# A minibinder on the strands and terminal helix of profilin

The binder covers a patch of profilin where several strands meet a helix near the end of the chain. The strands present histidine, tyrosine and arginine side chains, the helix adds a largely nonpolar face, and an acidic loop lies along one edge.

The target is a profilin from Sar: MEGEGLNAKALNDALMKEDEWAKAIIFDQNLNIITHKNCPASVEELRPYLTAFDSRDNTIGAGFELLGEHYDVHRFHPPLVYGRRGDADVGEGISLAKGFSKKANSNIYLLITYELPIISARAVPQQINFFNNHIGELEQAQ

The starting design is a 92-residue minibinder: LTEEEKEAVRRFKEKVMEHVDGDVQFLDEYELAQGLAHFLKKNPDATAKEYIEGLAREMAKFGNTLVITDEVRELIREFDAEMAELRRKRRQ

This is the structural model for those sequences.
């Protein structure tokens, strides 16, 4: 039960050390929010992310919505889906990672954003490392 | 950046992405355009050559490889010459 789940305090401490991520939120397959950094999203806002890996065309077509902002999705590369919004002035990338936590016995999602000059070539490898170090195993690309 | 400068960046991104080679798994073309424009805006003497070479170094830290082909080098030279002229006009 709780003794078998992820440690929200430890995850929050780790998230706060990721200085280059503007927003971050960790939630499970039942939309329980484990912790976040600058990302007070509602359950309803997170629900579409649960199916983000189901169809490339649907996800690229729909994009992502987070805290009232729309992000175009450009890359569908499970276990990662990412894109961005804005321009050279207010550009912000977004990336969703999905994996499995044995401790939680649940799929876990890590959603991050990063502002320019931070780009996905830097942030996504950081996200992969964070997931593997603190959460569990990323699902392998099929 | 001016409208002309933004258009130059957009054309450059499109052409570069046609010739990109190597393990560029995490490179997003829209990110390339926005990141380059941001870099050029922040430093008026900055060049695309500097940006692309720095990006390649950053990617290498994570085991990815951006191969700068002869075609891409020529595109970089053309772009940097165009941007230098546009910036010169703006500084007058």

All structures and binding outcomes here come from prediction, and none from experiment. Each variant is built on the working design, the best so far, and compared with it.

## The second helix and its neighbours

The first variant, V24M/E31P/L55F/F62L, is computed to be highly unfavorable. No reliable binding mode emerges. In the starting design, binder Glu31 lies against target Arg84, Ile119 and Ser120 and hydrogen-bonds to the serine, while binder Phe62 covers target Pro125. Proline cannot make those side-chain bonds and may distort the second helix, though the other three substitutions could share the blame.

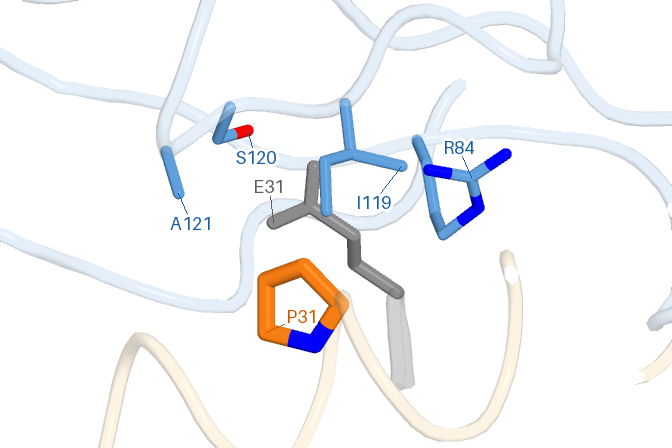
E31P near target Arg84, Ile119 and Ser120, with the old side chain gray, the new one orange and target residues blue. The close-ups each come from a single predicted structure, whose polar contacts are dashed; the text follows the consensus of the predictions, so the two can differ.

With Q34A/H38Y, the modelled interface improves greatly. Binder Gln34 had hydrogen-bonded to target Arg84 and the Gly86 backbone, whereas alanine simply rests against Arg84. Binder Tyr38 keeps the histidine's contact with target Leu116 and Pro117 but gives up its bond to the Ala88 backbone. Elsewhere, binder Leu1 gains a backbone hydrogen bond to target Asp89, and binder Lys6 pairs with target Asp87.

A smaller side chain at 34 may let the helix settle closer, while a larger ring at 38 may better cover the nonpolar leucine and proline. Their separate contributions are unknown, and both enter the working design.

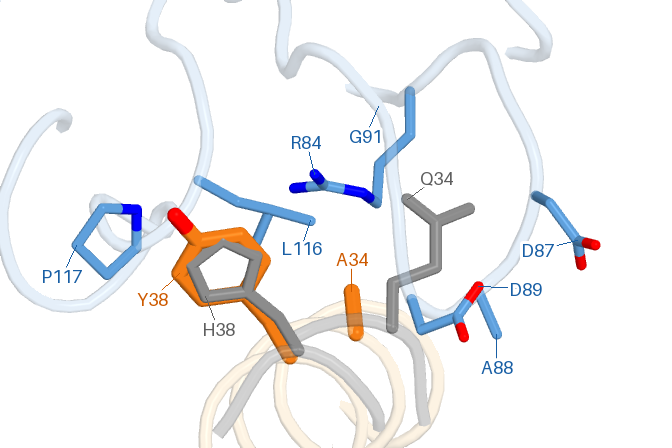
Q34A/H38Y among target Arg84, Asp87, Ala88, Leu116 and Pro117.

L1V/L27K/A33L/K41E is expected to be a much weaker binder. The binder shifts, and none of the new residues holds a steady contact. Binder Leu1 and Lys41 had both hydrogen-bonded to target Asp89, and binder Leu27 had leaned on target Ala121. Glutamate at 41 plausibly repels the acidic loop, and lysine at 27 is a poor chemical match for an alanine.

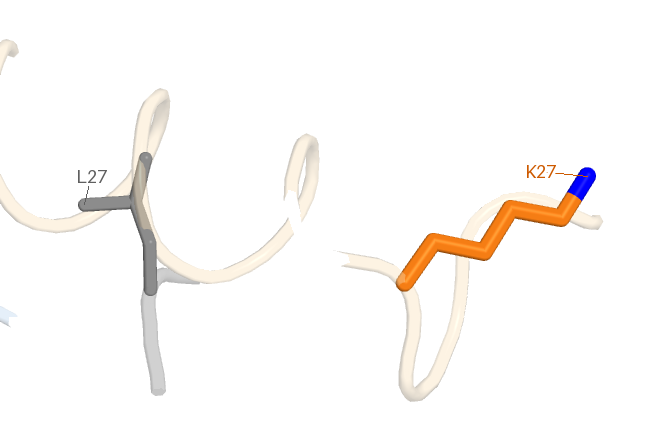
L27K, with the previous binder superimposed on the new pose and no target residue near enough to draw.

The calculation strongly disfavors L1I/Y30R/A37E/E58N. It finds no dependable pose, so only the old contacts offer clues. Binder Tyr30 lay against target His74, binder Ala37 against target Ala88 and Asp89, and binder Glu58 formed a salt bridge with target Arg122. The variant removes that charge pair and risks placing like charges together, with Arg30 near target Arg84 and Glu37 near target Asp89.

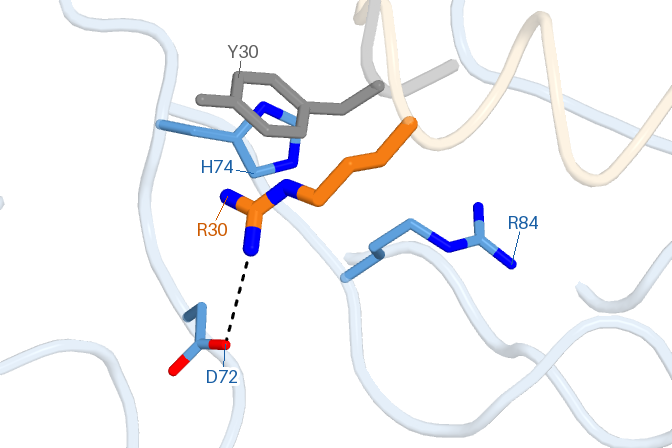
Y30R beside target Asp72, His74 and Arg84.

K6D/D28Y/Y38F/E58Q is also computed to be very unfavorable, and its placement is uncertain. Two salt bridges become impossible: binder Lys6 with target Asp87, and binder Glu58 with target Arg122. That seems a likelier cost than removing the hydroxyl of binder Tyr38, although the substitutions cannot be separated.

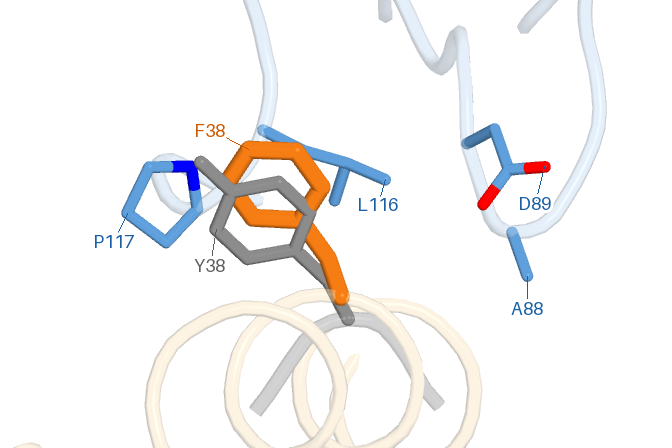
Y38F next to target Ala88, Asp89, Leu116 and Pro117.

## Along profilin's helix and the adjoining strands

The modelled interface deteriorates sharply with A34L/L55Q/E58W/F62W. No convincing complex forms. Binder Phe62 had spanned target Arg122, Pro125 and Gln126, with binder Glu58 paired to the same arginine. Two tryptophans a helical turn apart may crowd this spot, and leucine adds bulk where binder Ala34 met target Arg84.

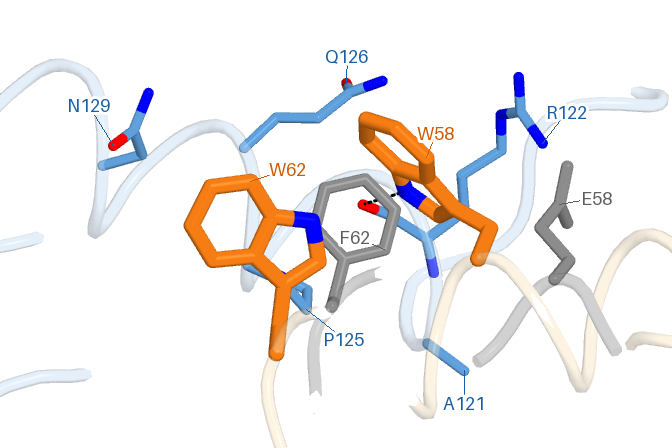
F62W and E58W by target Arg122, Pro125 and Gln126.

F26Y/L55F is expected to bind far more weakly. The prediction settles on no clear orientation. Binder Phe26 had nestled among target Leu80, Val124, Pro125 and Ile128, with backbone bonds to Ser120 and Ala121. Tyrosine brings a polar group to this greasy pocket, while phenylalanine enlarges binder Leu55, which only grazed target Ile119 and Ala121. The old contacts do not reveal which matters more.

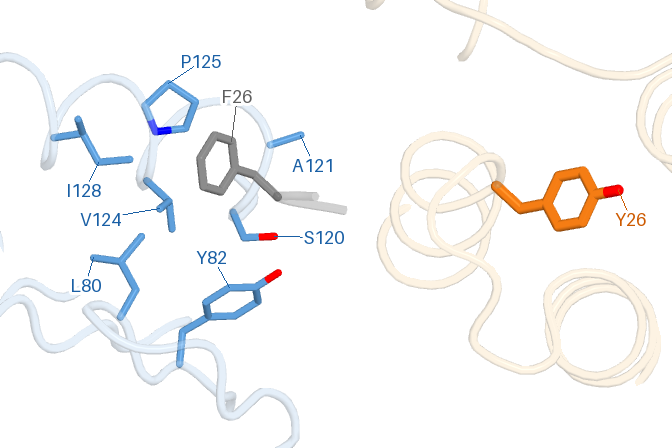
F26Y overlaid on the earlier pose, among target Leu80, Val124, Pro125 and Ile128.

L27F/A34Y is heavily disfavored by the calculation. Binder Phe27 only brushes target Tyr82 and Ala121, where leucine had sat firmly against the alanine. Binder Tyr34 reaches target Arg84 and Asp87, but binder Leu1 and Lys6 lose their hold on the acidic loop, and binder Phe26 loses its backbone bond to target Ser120. The larger rings may prop the surfaces apart.

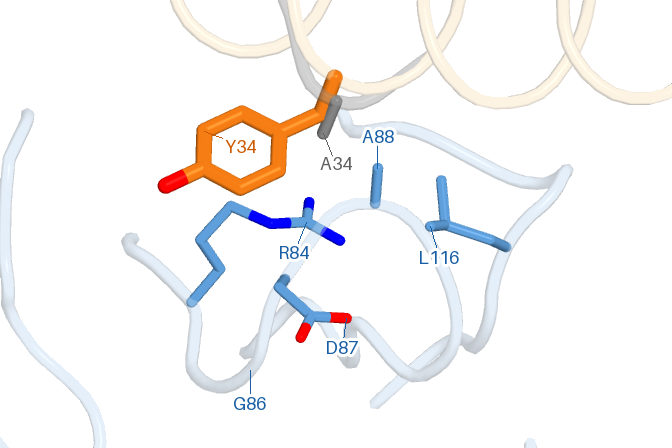
A34Y facing target Arg84, Gly86, Asp87 and Ala88.

For K6H/Y30N/E31Y/Y38D, the computed result is very unfavorable. The binder has no well-defined position. Binder Lys6 and Glu31 had formed salt bridges with target Asp87 and Arg84, respectively, and binder Tyr30 had covered target His74. Replacing binder Tyr38 with aspartate also puts a charge where a ring met target Leu116 and Pro117, probably a poor exchange.

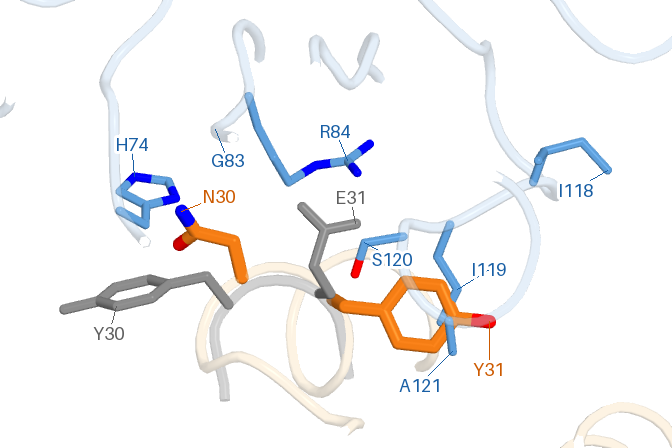
E31Y and Y30N overlaid on the earlier pose, near target His74, Arg84 and Ser120.

F26L/E58Y is expected to be a weaker binder. Binder Leu26 preserves the backbone bonds and still meets target Val124 and Pro125, but no longer reaches Leu80 or Ile128. Binder Tyr58 lies against target Arg122 in place of the salt bridge. New backbone bonds to the target's strands apparently fail to offset an emptier pocket and lost contacts with the acidic loop.

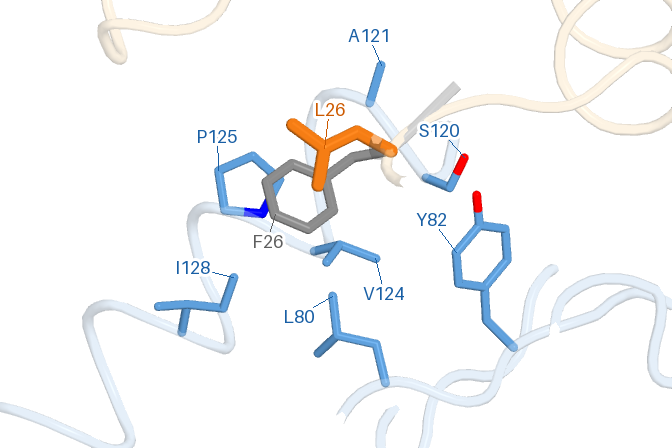
F26L among target Leu80, Val124, Pro125 and Ile128.

With E58L/M59R, the modelled interface deteriorates severely. No trustworthy pose remains. Binder Glu58 had offset the charge of target Arg122, and binder Met59 had covered target Ala121. Removing the acid while adding an arginine next door may turn local attraction into repulsion.

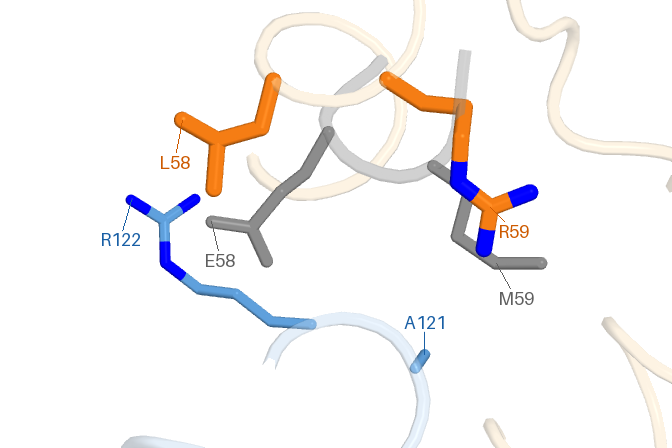
E58L and M59R overlaid on the earlier pose, beside target Ala121 and Arg122.

The calculation strongly disfavors Y30T/G35V/E58D/F62D and leaves the docking unresolved. Aspartate keeps the charge of binder Glu58 with less reach, but at 62 it removes the ring that covered target Pro125. Valine may also be too bulky at binder Gly35, which skimmed target Leu116 and Ile119.

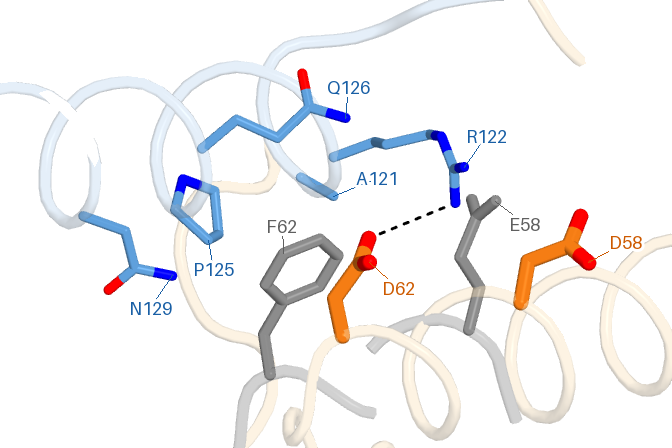
F62D and E58D near target Arg122, Pro125 and Gln126.

## The binder's loop and the start of the second helix

F26W/Y30I/K49E/V72I is expected to be a stronger binder. Binder Trp26 keeps the phenylalanine's pocket contacts and backbone bonds and extends to target His77. Binder Ile30 touches target Arg84 as well as His74, and binder Asp28 and Glu31 now engage target Tyr82. Binder positions 49 and 72 make no steady target contact before or after. A fuller pocket is a plausible explanation, though no substitution is tested alone. All four join the working design.

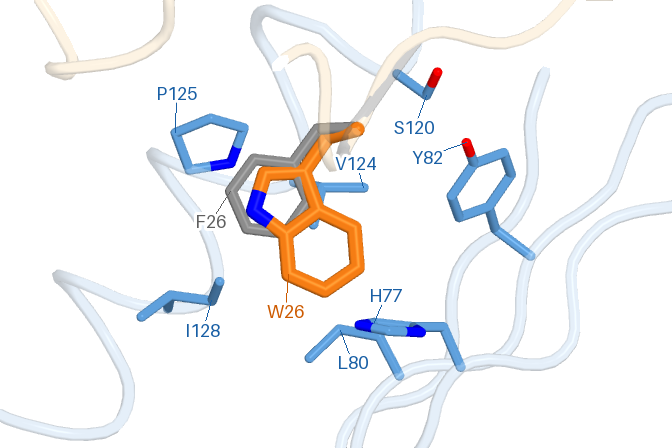
F26W among target His77, Leu80, Val124, Pro125 and Ile128.

E31R/K41R/L55Y/E58N is computed to be highly unfavorable. The complex cannot be placed with confidence. Binder Glu31 had hydrogen-bonded to target His74 and the Ser120 backbone and paired with Arg84, so arginine here would probably bring both crowding and repulsion. The variant also removes the acidic partner of target Arg122 and enlarges binder position 55.

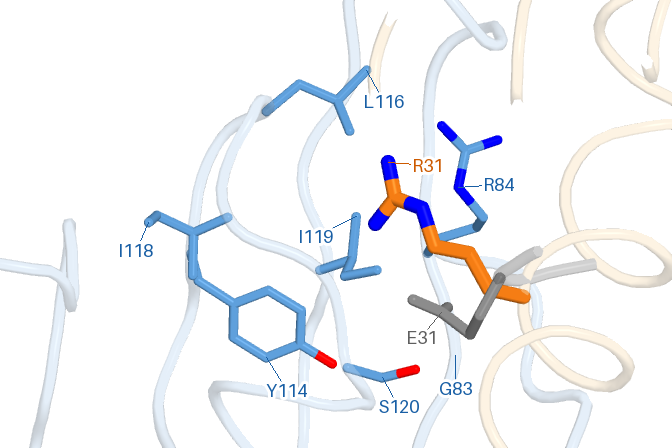
E31R near target Arg84, Tyr114, Ile119 and Ser120.

The modelled interface deteriorates greatly with L27V/I30V/E31Y/Y38F. Again there is no reliable arrangement to inspect. The valines shorten binder side chains that touched target Ala121, His74 and Arg84, while tyrosine may be too large for the space binder Glu31 occupied.

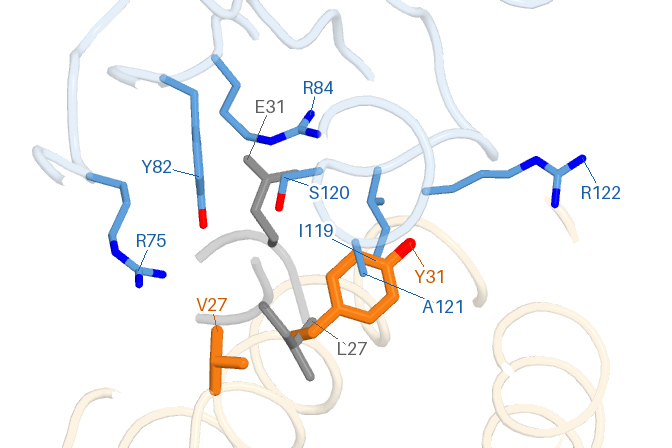
E31Y and L27V overlaid on the earlier pose, near target Tyr82, Arg84, Ser120 and Ala121.

Q25K/E31S is computed to be roughly neutral and is not carried forward. Binder Lys25 keeps the glutamine's backbone bond to target Arg75 but loses its contact with His77. Binder Ser31 gives up the Arg84 salt bridge, yet still touches target Ile119 and hydrogen-bonds to Ser120. The salt bridge therefore looks dispensable here, and a small polar residue may suffice.

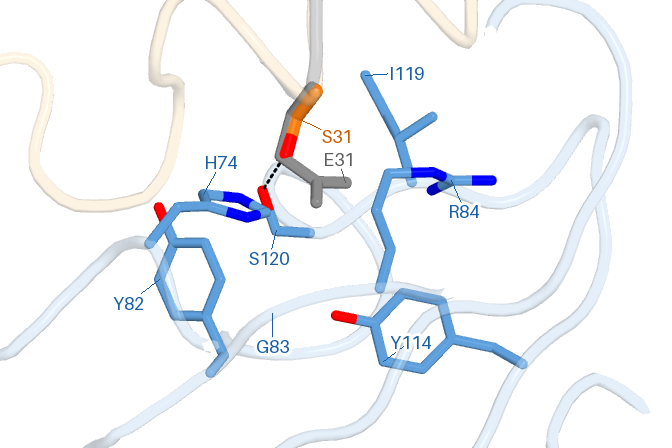
E31S near target His74, Arg84, Ile119 and Ser120.

K13A/Q25E is favored by the calculation. Binder position 13 has no steady target contact in either form. Binder Glu25 only skims target Arg75 and His77, where glutamine had made hydrogen bonds, and binder Glu3 comes close to the like-charged target Asp87. These contacts do not explain the gain. Longer-range attraction to Arg75 or a steadier first helix might contribute. Both substitutions are kept in the working design.

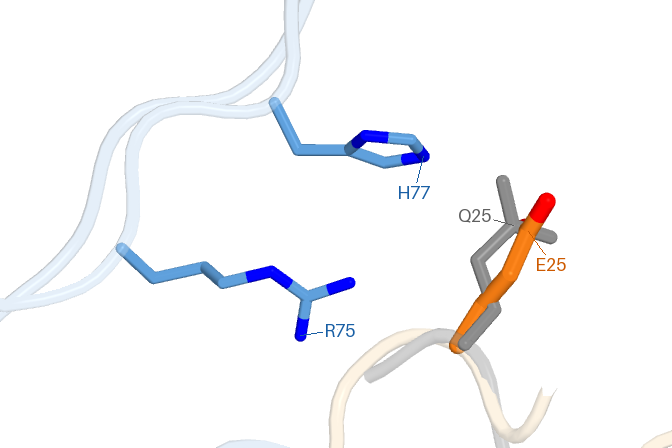
Q25E beside target Arg75 and His77.

## The binder's aromatic side chains

W26Y/Y38H is expected to bind more weakly. Binder Tyr26 retains the backbone bonds and most pocket contacts but loses target Leu80, while binder His38 still meets target Leu116 and Pro117. Both rings are smaller and may bury less nonpolar surface. Because tyrosine can occupy the pocket here, the earlier F26Y/L55F result may owe more to Phe55.

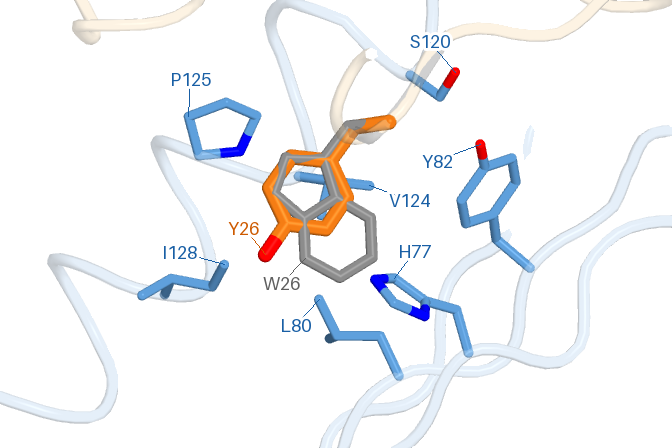
W26Y among target His77, Leu80, Val124, Pro125 and Ile128.

L27Y/Y38L/M59R/F62Y is computed to be very unfavorable. No credible binding geometry appears. Binder Leu27 and Met59 had both covered target Ala121, and their replacements are larger and more polar, with Arg59 again near target Arg122. The rings that met target Pro117 and Pro125 change too, so no single cause stands out.

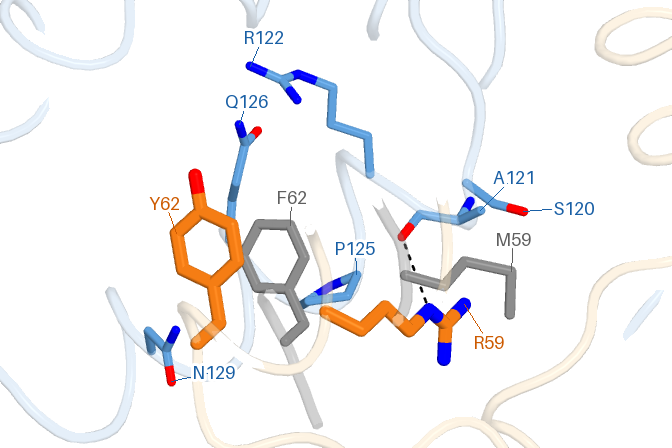
F62Y and M59R near target Ala121, Arg122, Pro125 and Gln126.

## The interface as a whole

The best design carries K13A/Q25E/F26W/Y30I/Q34A/H38Y/K49E/V72I. It has a confidently modelled interface and is expected to be a much stronger binder than the start.

Its sequence is: LTEEEKEAVRRFAEKVMEHVDGDVEWLDEIELAAGLAYFLKKNPDATAEEYIEGLAREMAKFGNTLVITDEIRELIREFDAEMAELRRKRRQ

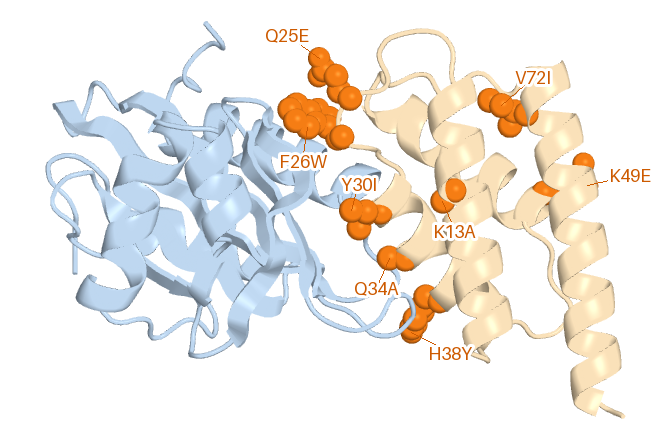
The final complex, with profilin pale blue, the binder pale orange and side chains that differ from the start as orange spheres.

The predictions favor a large aromatic residue, preferably tryptophan, at binder position 26, filling the pocket formed by target His77, Leu80, Val124, Pro125 and Ile128. Around it, they favor nonpolar cover from binder Leu27 and Met59 on target Ala121, Phe62 on target Pro125, and Tyr38 on target Leu116 and Pro117. Near target Arg84, they favor isoleucine at binder position 30, a small residue at 34, and a hydrogen-bonding glutamate or possibly serine at 31.

At the edges, the favored designs match charges, with binder Lys6 and Lys41 toward target Asp87 and Asp89, and binder Glu58 toward target Arg122. The calculations argue against proline or bulky residues at 31, extra bulk at 34 and 55, acids facing the acidic loop, and arginine beside the target's arginines. Since every variant combines substitutions, these preferences are firmer as a pattern than at any single position.